Client: My target is a SAM domain-containing protein from Rhizophagus, possibly just one domain of it: MSSQASSPASPASPASITEEISTRTMSDVVKDFNTEELIEYLGRKDLKLDENDIKILRKEKISGLAFLKLTKENFRSFGLTLGPATVLAEFIEGLSQKL

The starting binder is a nanobody: QVQLVESGGGPVEAGGSLRLSCAASGRTSSNLVMAWFRQAPGKEREFLSVLSWSGSYSSIADSVKGRFTMSRDPAKITVYLQMNGLKPEDTAVYYCAAVMTKFYRGVGDPLFYDDWGQGTQVTVSS

The predicted pose of the binder on its target:
């Protein structure tokens, strides 16, 4: 897709050529989420996070922009166990992949 | 997961009308949000319209406002796109999309949606 996707999306996205190849990734959508939007999104992705994991994310007020910058070590320091911390770190890495 | 099947596309003369349907099945809830997008050859997927099943949210793109209307069947999980005054520029594959959410930030972005139909072709001749 073309190079049109450098800004946060609006409801009425304008809409380019062949060769156009979007450089948008899911991280471009996620970065604008507030904490509750992020939590809902993560719940849809079947990451097997339990209520305690979600409670920690909410307590730390992790928004989408912050989430994209977190490492496994950060998640562990917040109190997540190794499993969820690993899953979230790998999930974050995947968000930069194109459709 | 929601399975989506579009129908109702086809050839139509400029100025004409079509009604597209999208039937949803699978695991749904009152948080269901359904949308119409289209993609013309060589272009990015364009947002057209969205509605939430609860009725709390709807939107339609300015480019088709006044000509296209999205609605739903109260008896089954099916949405419609009524397209009037069709123009050659409306020629595209029309897609139905769905997501379960209580939040509507980003509904105009195709990446917002989790489930997609296969699309139905609309071809408007001049």
């Amino acid at each position: 897709m073309s190079s049109q996707a450098s800004s946060p999306a609006s409801p009425a996205s304008p809409a380019s050529i062949t060769e156009e190849i979007s450089t948008r990734t899911m991280s471009d959508v996620v970065k604008d989420f507030n904490t509750e939007e992020l939590i809902e999104y993560l719940g849809r992705k079947d990451l097997k996070l339990d209520e305690n994991d979600i409670k920690i994310l909410r307590k730390e007020k992790i928004s989408g922009l912050a989430f994209l910058k977190l490492t496994k070590e950060n998640f562990r320091s917040f109190g997540l166990t190794l499993g969820p911390a690993t899953v979230l770190a790998e999930f974050i890495e995947g968000l930069s992949q194109k459709l | 997961q929601v399975q989506l099947v579009e129908s109702g596309g086809g050839p139509v003369e400029a100025g004409g009308s079509l009604r597209l349907s999208c039937a949803a099945s699978g695991r749904t809830s009152s948080n269901l949000v359904m949308a119409w997008f289209r993609q013309a050859p060589g272009k990015e997927r364009e947002f057209l319209s969205v509605l939430s099943w609860s009725g709390s949210y709807s939107s339609i793109a300015d480019s088709v406002k006044g000509r296209f209307t999205m609605s739903r069947d109260p008896a089954k999980i099916t949405v419609y796109l009524q397209m009037n005054g069709l123009k050659p520029e409306d020629t595209a594959v029309y897609y139905c999309a769905a997501v379960m959410t209580k939040f509507y930030r980003g509904v105009g972005d195709p990446l917002f949606y989790d489930d997609w139909g296969q699309g139905t072709q609309v071809t408007v001749s001049s």

Where do they meet?

Consultant: The site is mostly helical. The target offers hydrophobic M26, V29 and F33, acidic D32, E37 and E40, and basic R24, R44 and K45. The nanobody reaches it through its CDR3 loop. Numbering is sequential along each chain and follows no antibody scheme. All structures and binding outcomes here are computed predictions, not measurements.

Client: What does F103K do to the binder?

Consultant: The predicted effect is strongly negative. F103 lies against target E36, E37 and E40, and with lysine the binder has no reliable placement. A positive charge looks attractive beside those acids, but apparently cannot replace the ring's broad packing surface.

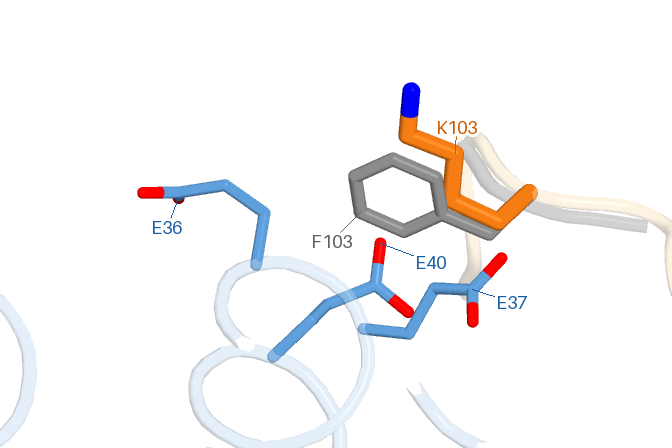
F103K is laid onto the earlier pose beside target E36, E37 and E40, with the old side chain gray, the new one orange and target residues blue. These views use one predicted model apiece and draw its polar contacts as dashes; some don't hold up in repeat predictions, and the text doesn't count them.

Client: And D114S?

Consultant: It ranks worse than the start. Binder D114 forms salt bridges with target R44 and K45. Serine leaves the pose uncertain, probably because a neutral hydroxyl is a poor partner for two positive charges.

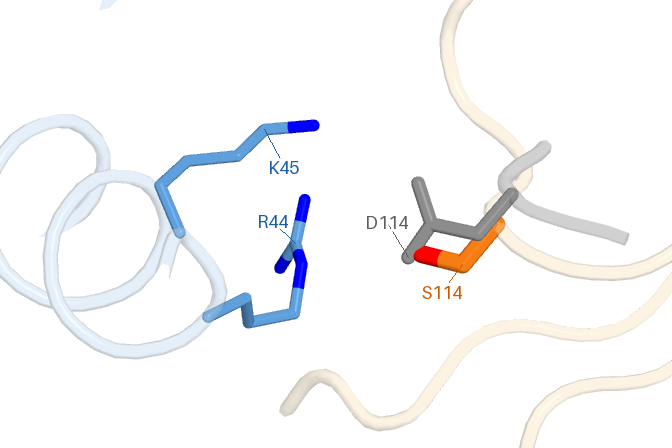
D114S is shown with target R44 and K45.

Client: What about S52A+F103S?

Consultant: The pair underperforms in silico. Binder S52, in CDR2, has no steady target contact, while F103S removes the ring resting on the target's glutamates. No dependable pose emerges. The missing ring is the likelier cause, but neither substitution is tested alone.

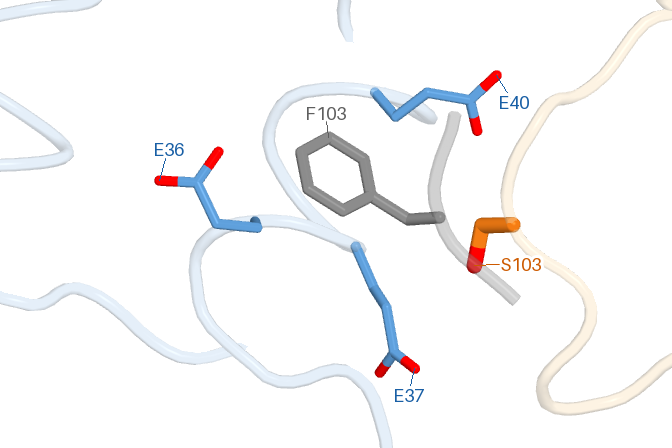
F103S appears beside target E36, E37 and E40.

Client: How does V99D fare?

Consultant: It ranks far worse. Binder V99 packs against target R44. Aspartate could in principle pair with arginine, yet the variant cannot be placed with confidence. Perhaps this spot is too enclosed for a charge to shed its water cheaply.

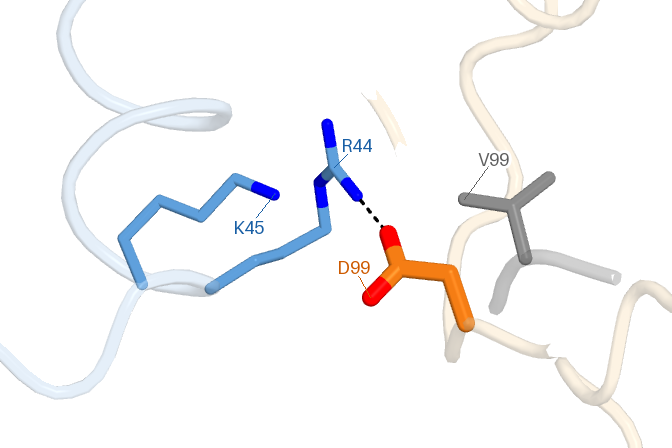
V99D is drawn with target R44 and K45.

Client: What happens with F103G?

Consultant: It underperforms badly in silico. Glycine leaves no side chain to cover target E36, E37 and E40, and the pose is unresolved. Extra loop flexibility may add to the cost. The start remains the running best.

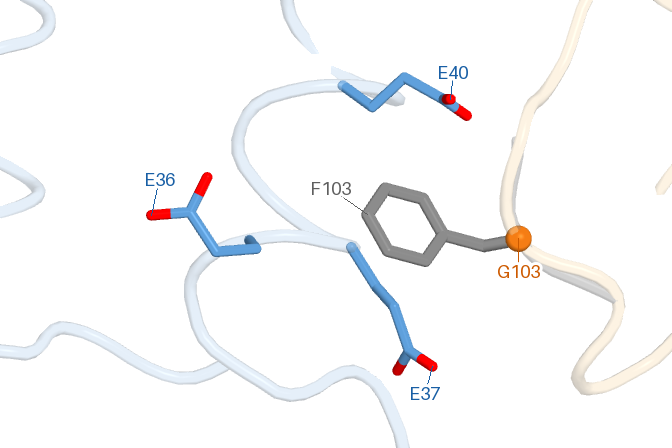
F103G is laid onto the earlier pose near target E36, E37 and E40.

Client: And F112I?

Consultant: It ranks far better and becomes the running best. Binder F112 only grazes target R44, whereas I112, in a shifted pose, meets V29 and F33. The smaller, branched side chain seems to let the loop settle onto this hydrophobic patch.

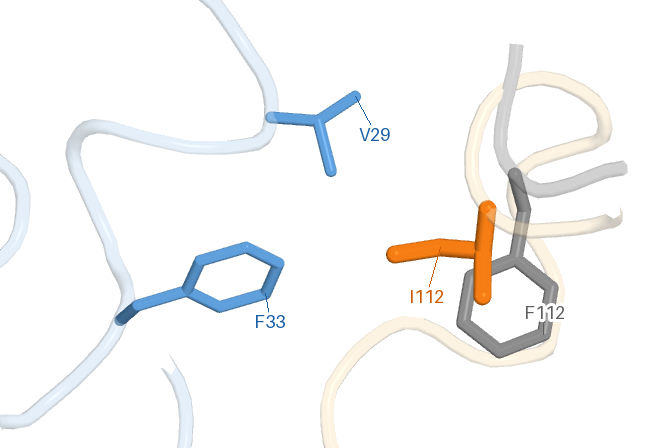
F112I is shown with target V29 and F33.

Client: With I112 carried forward, what does K102T do?

Consultant: The predicted effect is negative. Threonine keeps the backbone hydrogen bond to target E40 and adds another bond to it. However, the pose moves: binder T101 loses its own bond to E40, and F103 trades target E36 for F33. The local gain may not repay that rearrangement.

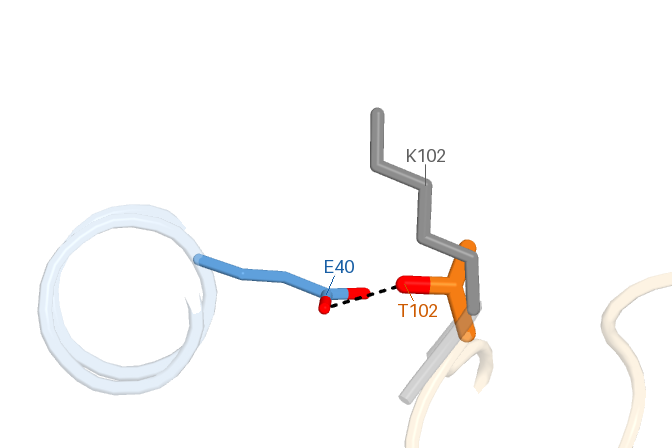
K102T appears beside target E40.

Client: What comes of F103S+G106F?

Consultant: It strongly outperforms the running best in silico, and both substitutions are kept. Binder G106 has no steady contact, but F106 lies against target V29, D32 and F33. S103 merely brushes target E37 and E40, and I112 loses its contact with F33 as the pose shifts. A ring on the hydrophobic patch plausibly outweighs one on the glutamates, though this step does not separate the two changes.

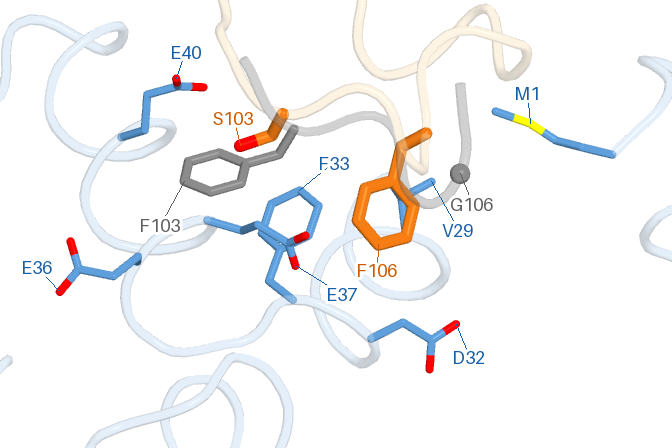
F103S+G106F is shown with target residues including V29, D32, F33, E37 and E40.

Client: From there, how about F106Y?

Consultant: It ranks worse. Tyrosine hydrogen-bonds to the backbone of target D32 and touches D32, F33 and E37, but gives up V29. Its hydroxyl may draw the ring away from useful nonpolar packing.

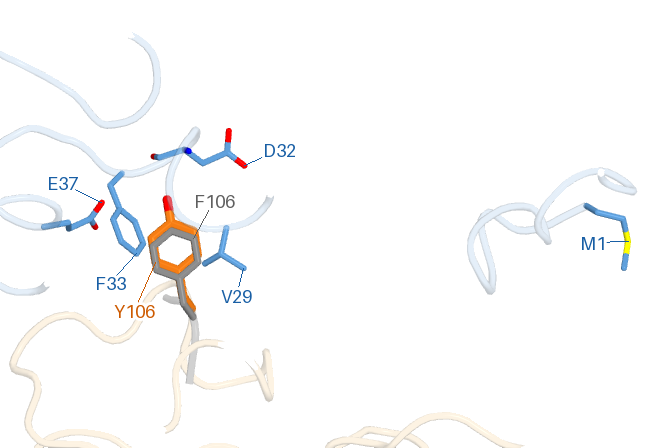
F106Y is drawn near target V29, D32, F33 and E37.

Client: And L111Y?

Consultant: Here the predicted effect is strongly negative. Binder L111 sits among target R24, M26, V29 and L99. Tyrosine exchanges L99 for T25 and the binder moves, suggesting that a long, polar-tipped ring fits this spot less well than leucine.

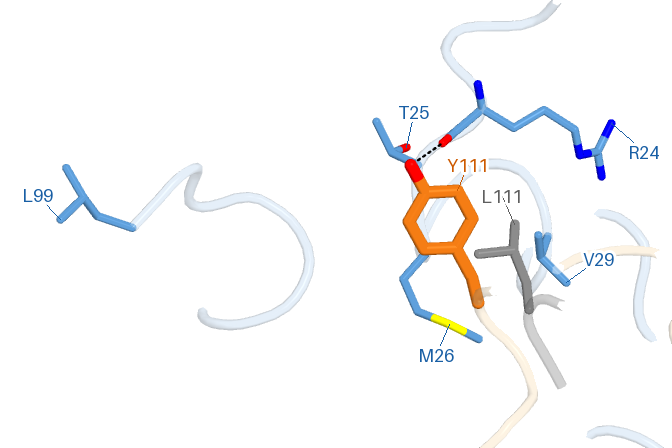
L111Y appears with target R24, T25, M26, V29 and L99.

Client: What does K102T do in this newer background?

Consultant: It ranks about the same, so K102 stays. Threonine again adds a hydrogen bond to target E40 and shifts the pose, but now binder S103 gains packing and a hydrogen bond with target E37. A substitution's effect evidently depends on its neighbours.

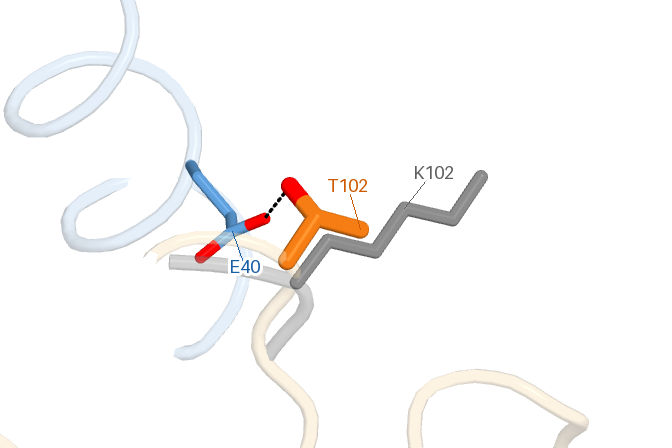
K102T is shown next to target E40.

Client: How does F106R compare?

Consultant: It underperforms in silico. Arginine forms salt bridges with target D32 and E37, bonds to the D32 backbone and still touches F33. Binder S103 also bonds to E37 in the altered pose. Yet target V29 is lost, as with tyrosine, and the polar gains apparently do not make up for phenylalanine's fit.

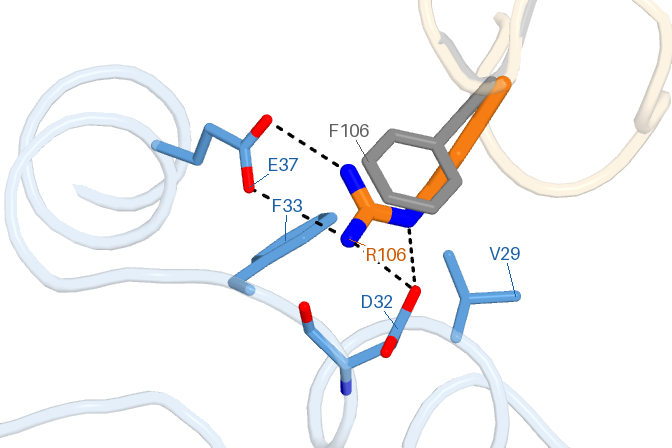
F106R is shown with target V29, D32, F33 and E37, the old binder laid onto the new pose.

Client: What about G108F+L111W?

Consultant: This step ranks far worse. Binder G108 has no steady contact, L111 nestles against target R24, M26, V29 and L99, and the variant finds no trustworthy pose. Tryptophan may be too bulky, echoing L111Y, but phenylalanine could also disturb the loop.

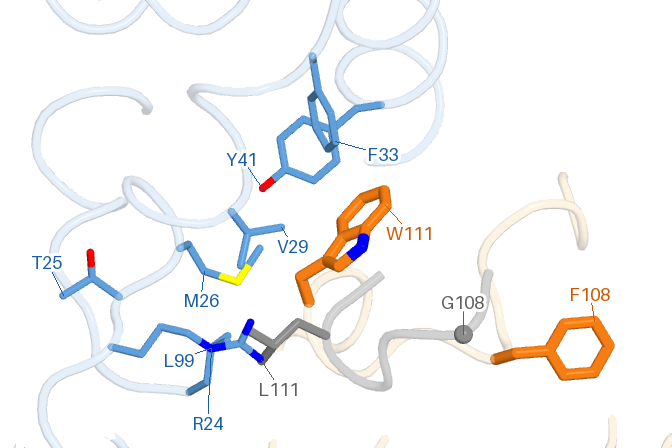
G108F+L111W is drawn with target residues including R24, M26, V29 and L99.

Client: And M100Y+F106M?

Consultant: It underperforms by a wide margin in silico. Binder position 100 only skims target E40 and R44 either way. M106 retains target V29, D32 and F33, and S103 even gains contact with E37. The contacts do not explain the drop, and either substitution could be responsible.

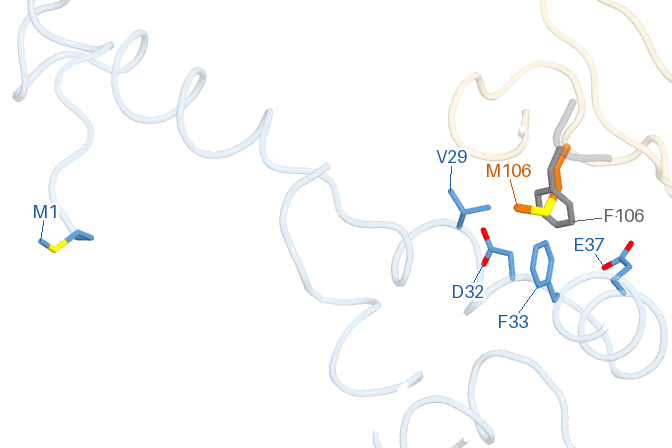
F106M appears near target V29, D32, F33 and E37.

Client: What follows from S103D+D109N?

Consultant: A large negative predicted effect. Asparagine removes the charge behind binder D109's salt bridge to target R24, while D103 brings an acid near target E37 and E40. The complex has no convincing arrangement, which could reflect lost attraction, added repulsion or both.

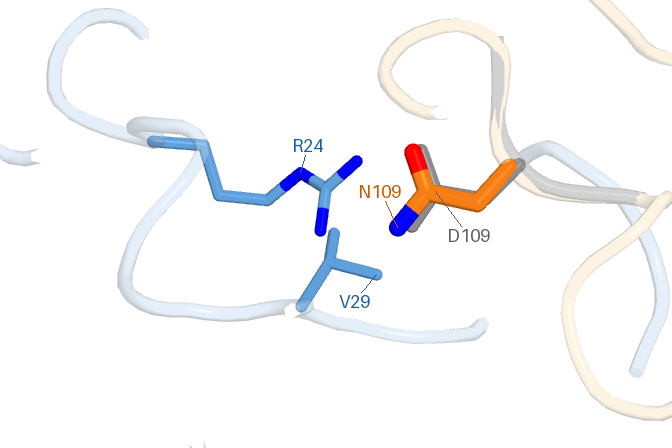
D109N is laid onto the earlier pose beside target R24 and V29.

Client: How does G108K fare?

Consultant: It ranks better and becomes the running best. Neither glycine nor lysine contacts the target steadily, but binder S103 now hydrogen-bonds to target E37, and both S103 and F106 pack against it. The benefit looks indirect, perhaps through loop shape or longer-range attraction to the target's acids.

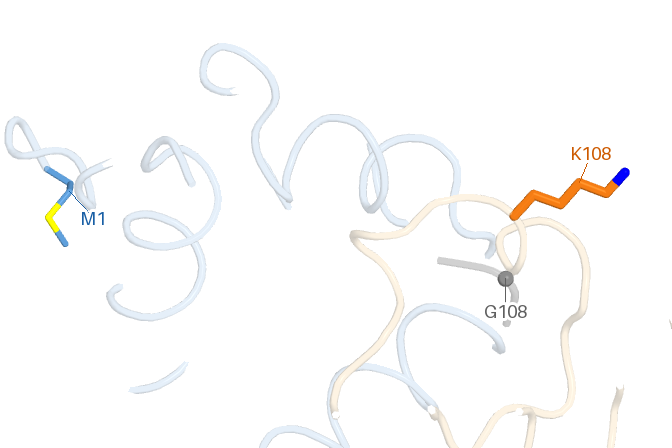
G108K is shown with target M1.

Client: And M100Q?

Consultant: The predicted effect is neutral, so M100 stays. Although the pose shifts, glutamine, like methionine, hardly reaches target E40 and R44, which may be why the exchange matters little.

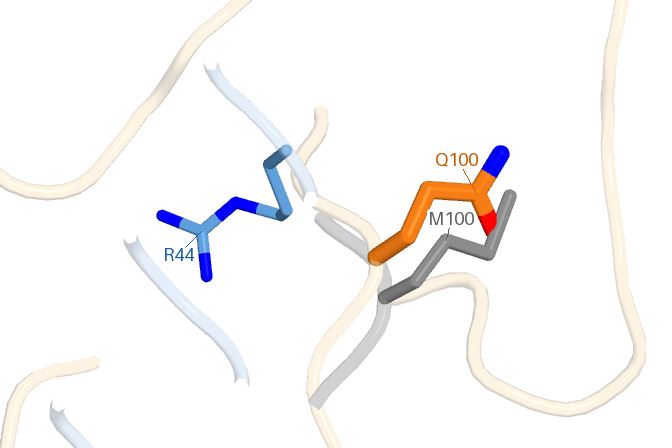
M100Q appears beside target R44.

Client: Which design comes out best overall?

Consultant: The one carrying F103S+G106F+G108K+F112I, which ranks far better than the start and has a confidently predicted interface: QVQLVESGGGPVEAGGSLRLSCAASGRTSSNLVMAWFRQAPGKEREFLSVLSWSGSYSSIADSVKGRFTMSRDPAKITVYLQMNGLKPEDTAVYYCAAVMTKSYRFVKDPLIYDDWGQGTQVTVSS

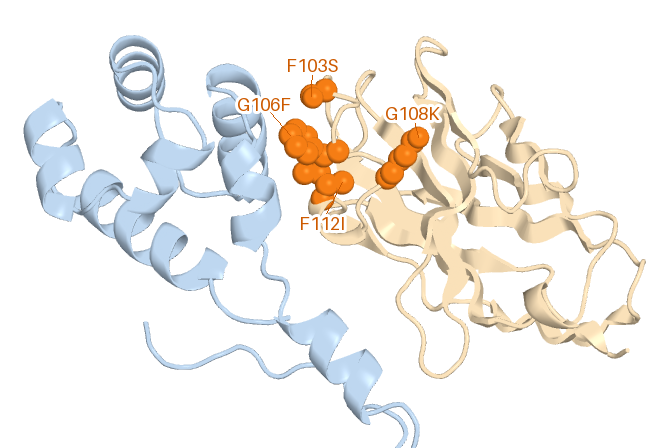
The whole final complex shows the target in pale blue and the binder in pale orange, with side chains that differ from the start as orange spheres.

Client: So what does this target want from a binder?

Consultant: The predictions favor a CDR3 that covers the hydrophobic patch with well-fitted nonpolar side chains: phenylalanine at 106 against target V29 and F33, leucine at 111 against M26, V29 and L99, and isoleucine at 112 against F33.

Around that core, they favor binder acids facing target bases, D109 with R24 and D114 with R44 and K45, plus a small nonpolar V99 against target R44. The target's acids take polar partners: binder T101 and the K102 backbone for E40, and S103 and R105 for E37. Lysine is preferred to glycine at binder position 108, apparently indirectly.

They argue against neutralizing those binder acids, putting an acid at 99, placing large aromatics at 111 or making 106 more polar. Removing the ring at 103 is favored only where a ring arrives at 106. Extra hydrogen bonds and salt bridges do not guarantee a better rank, especially when they cost hydrophobic packing.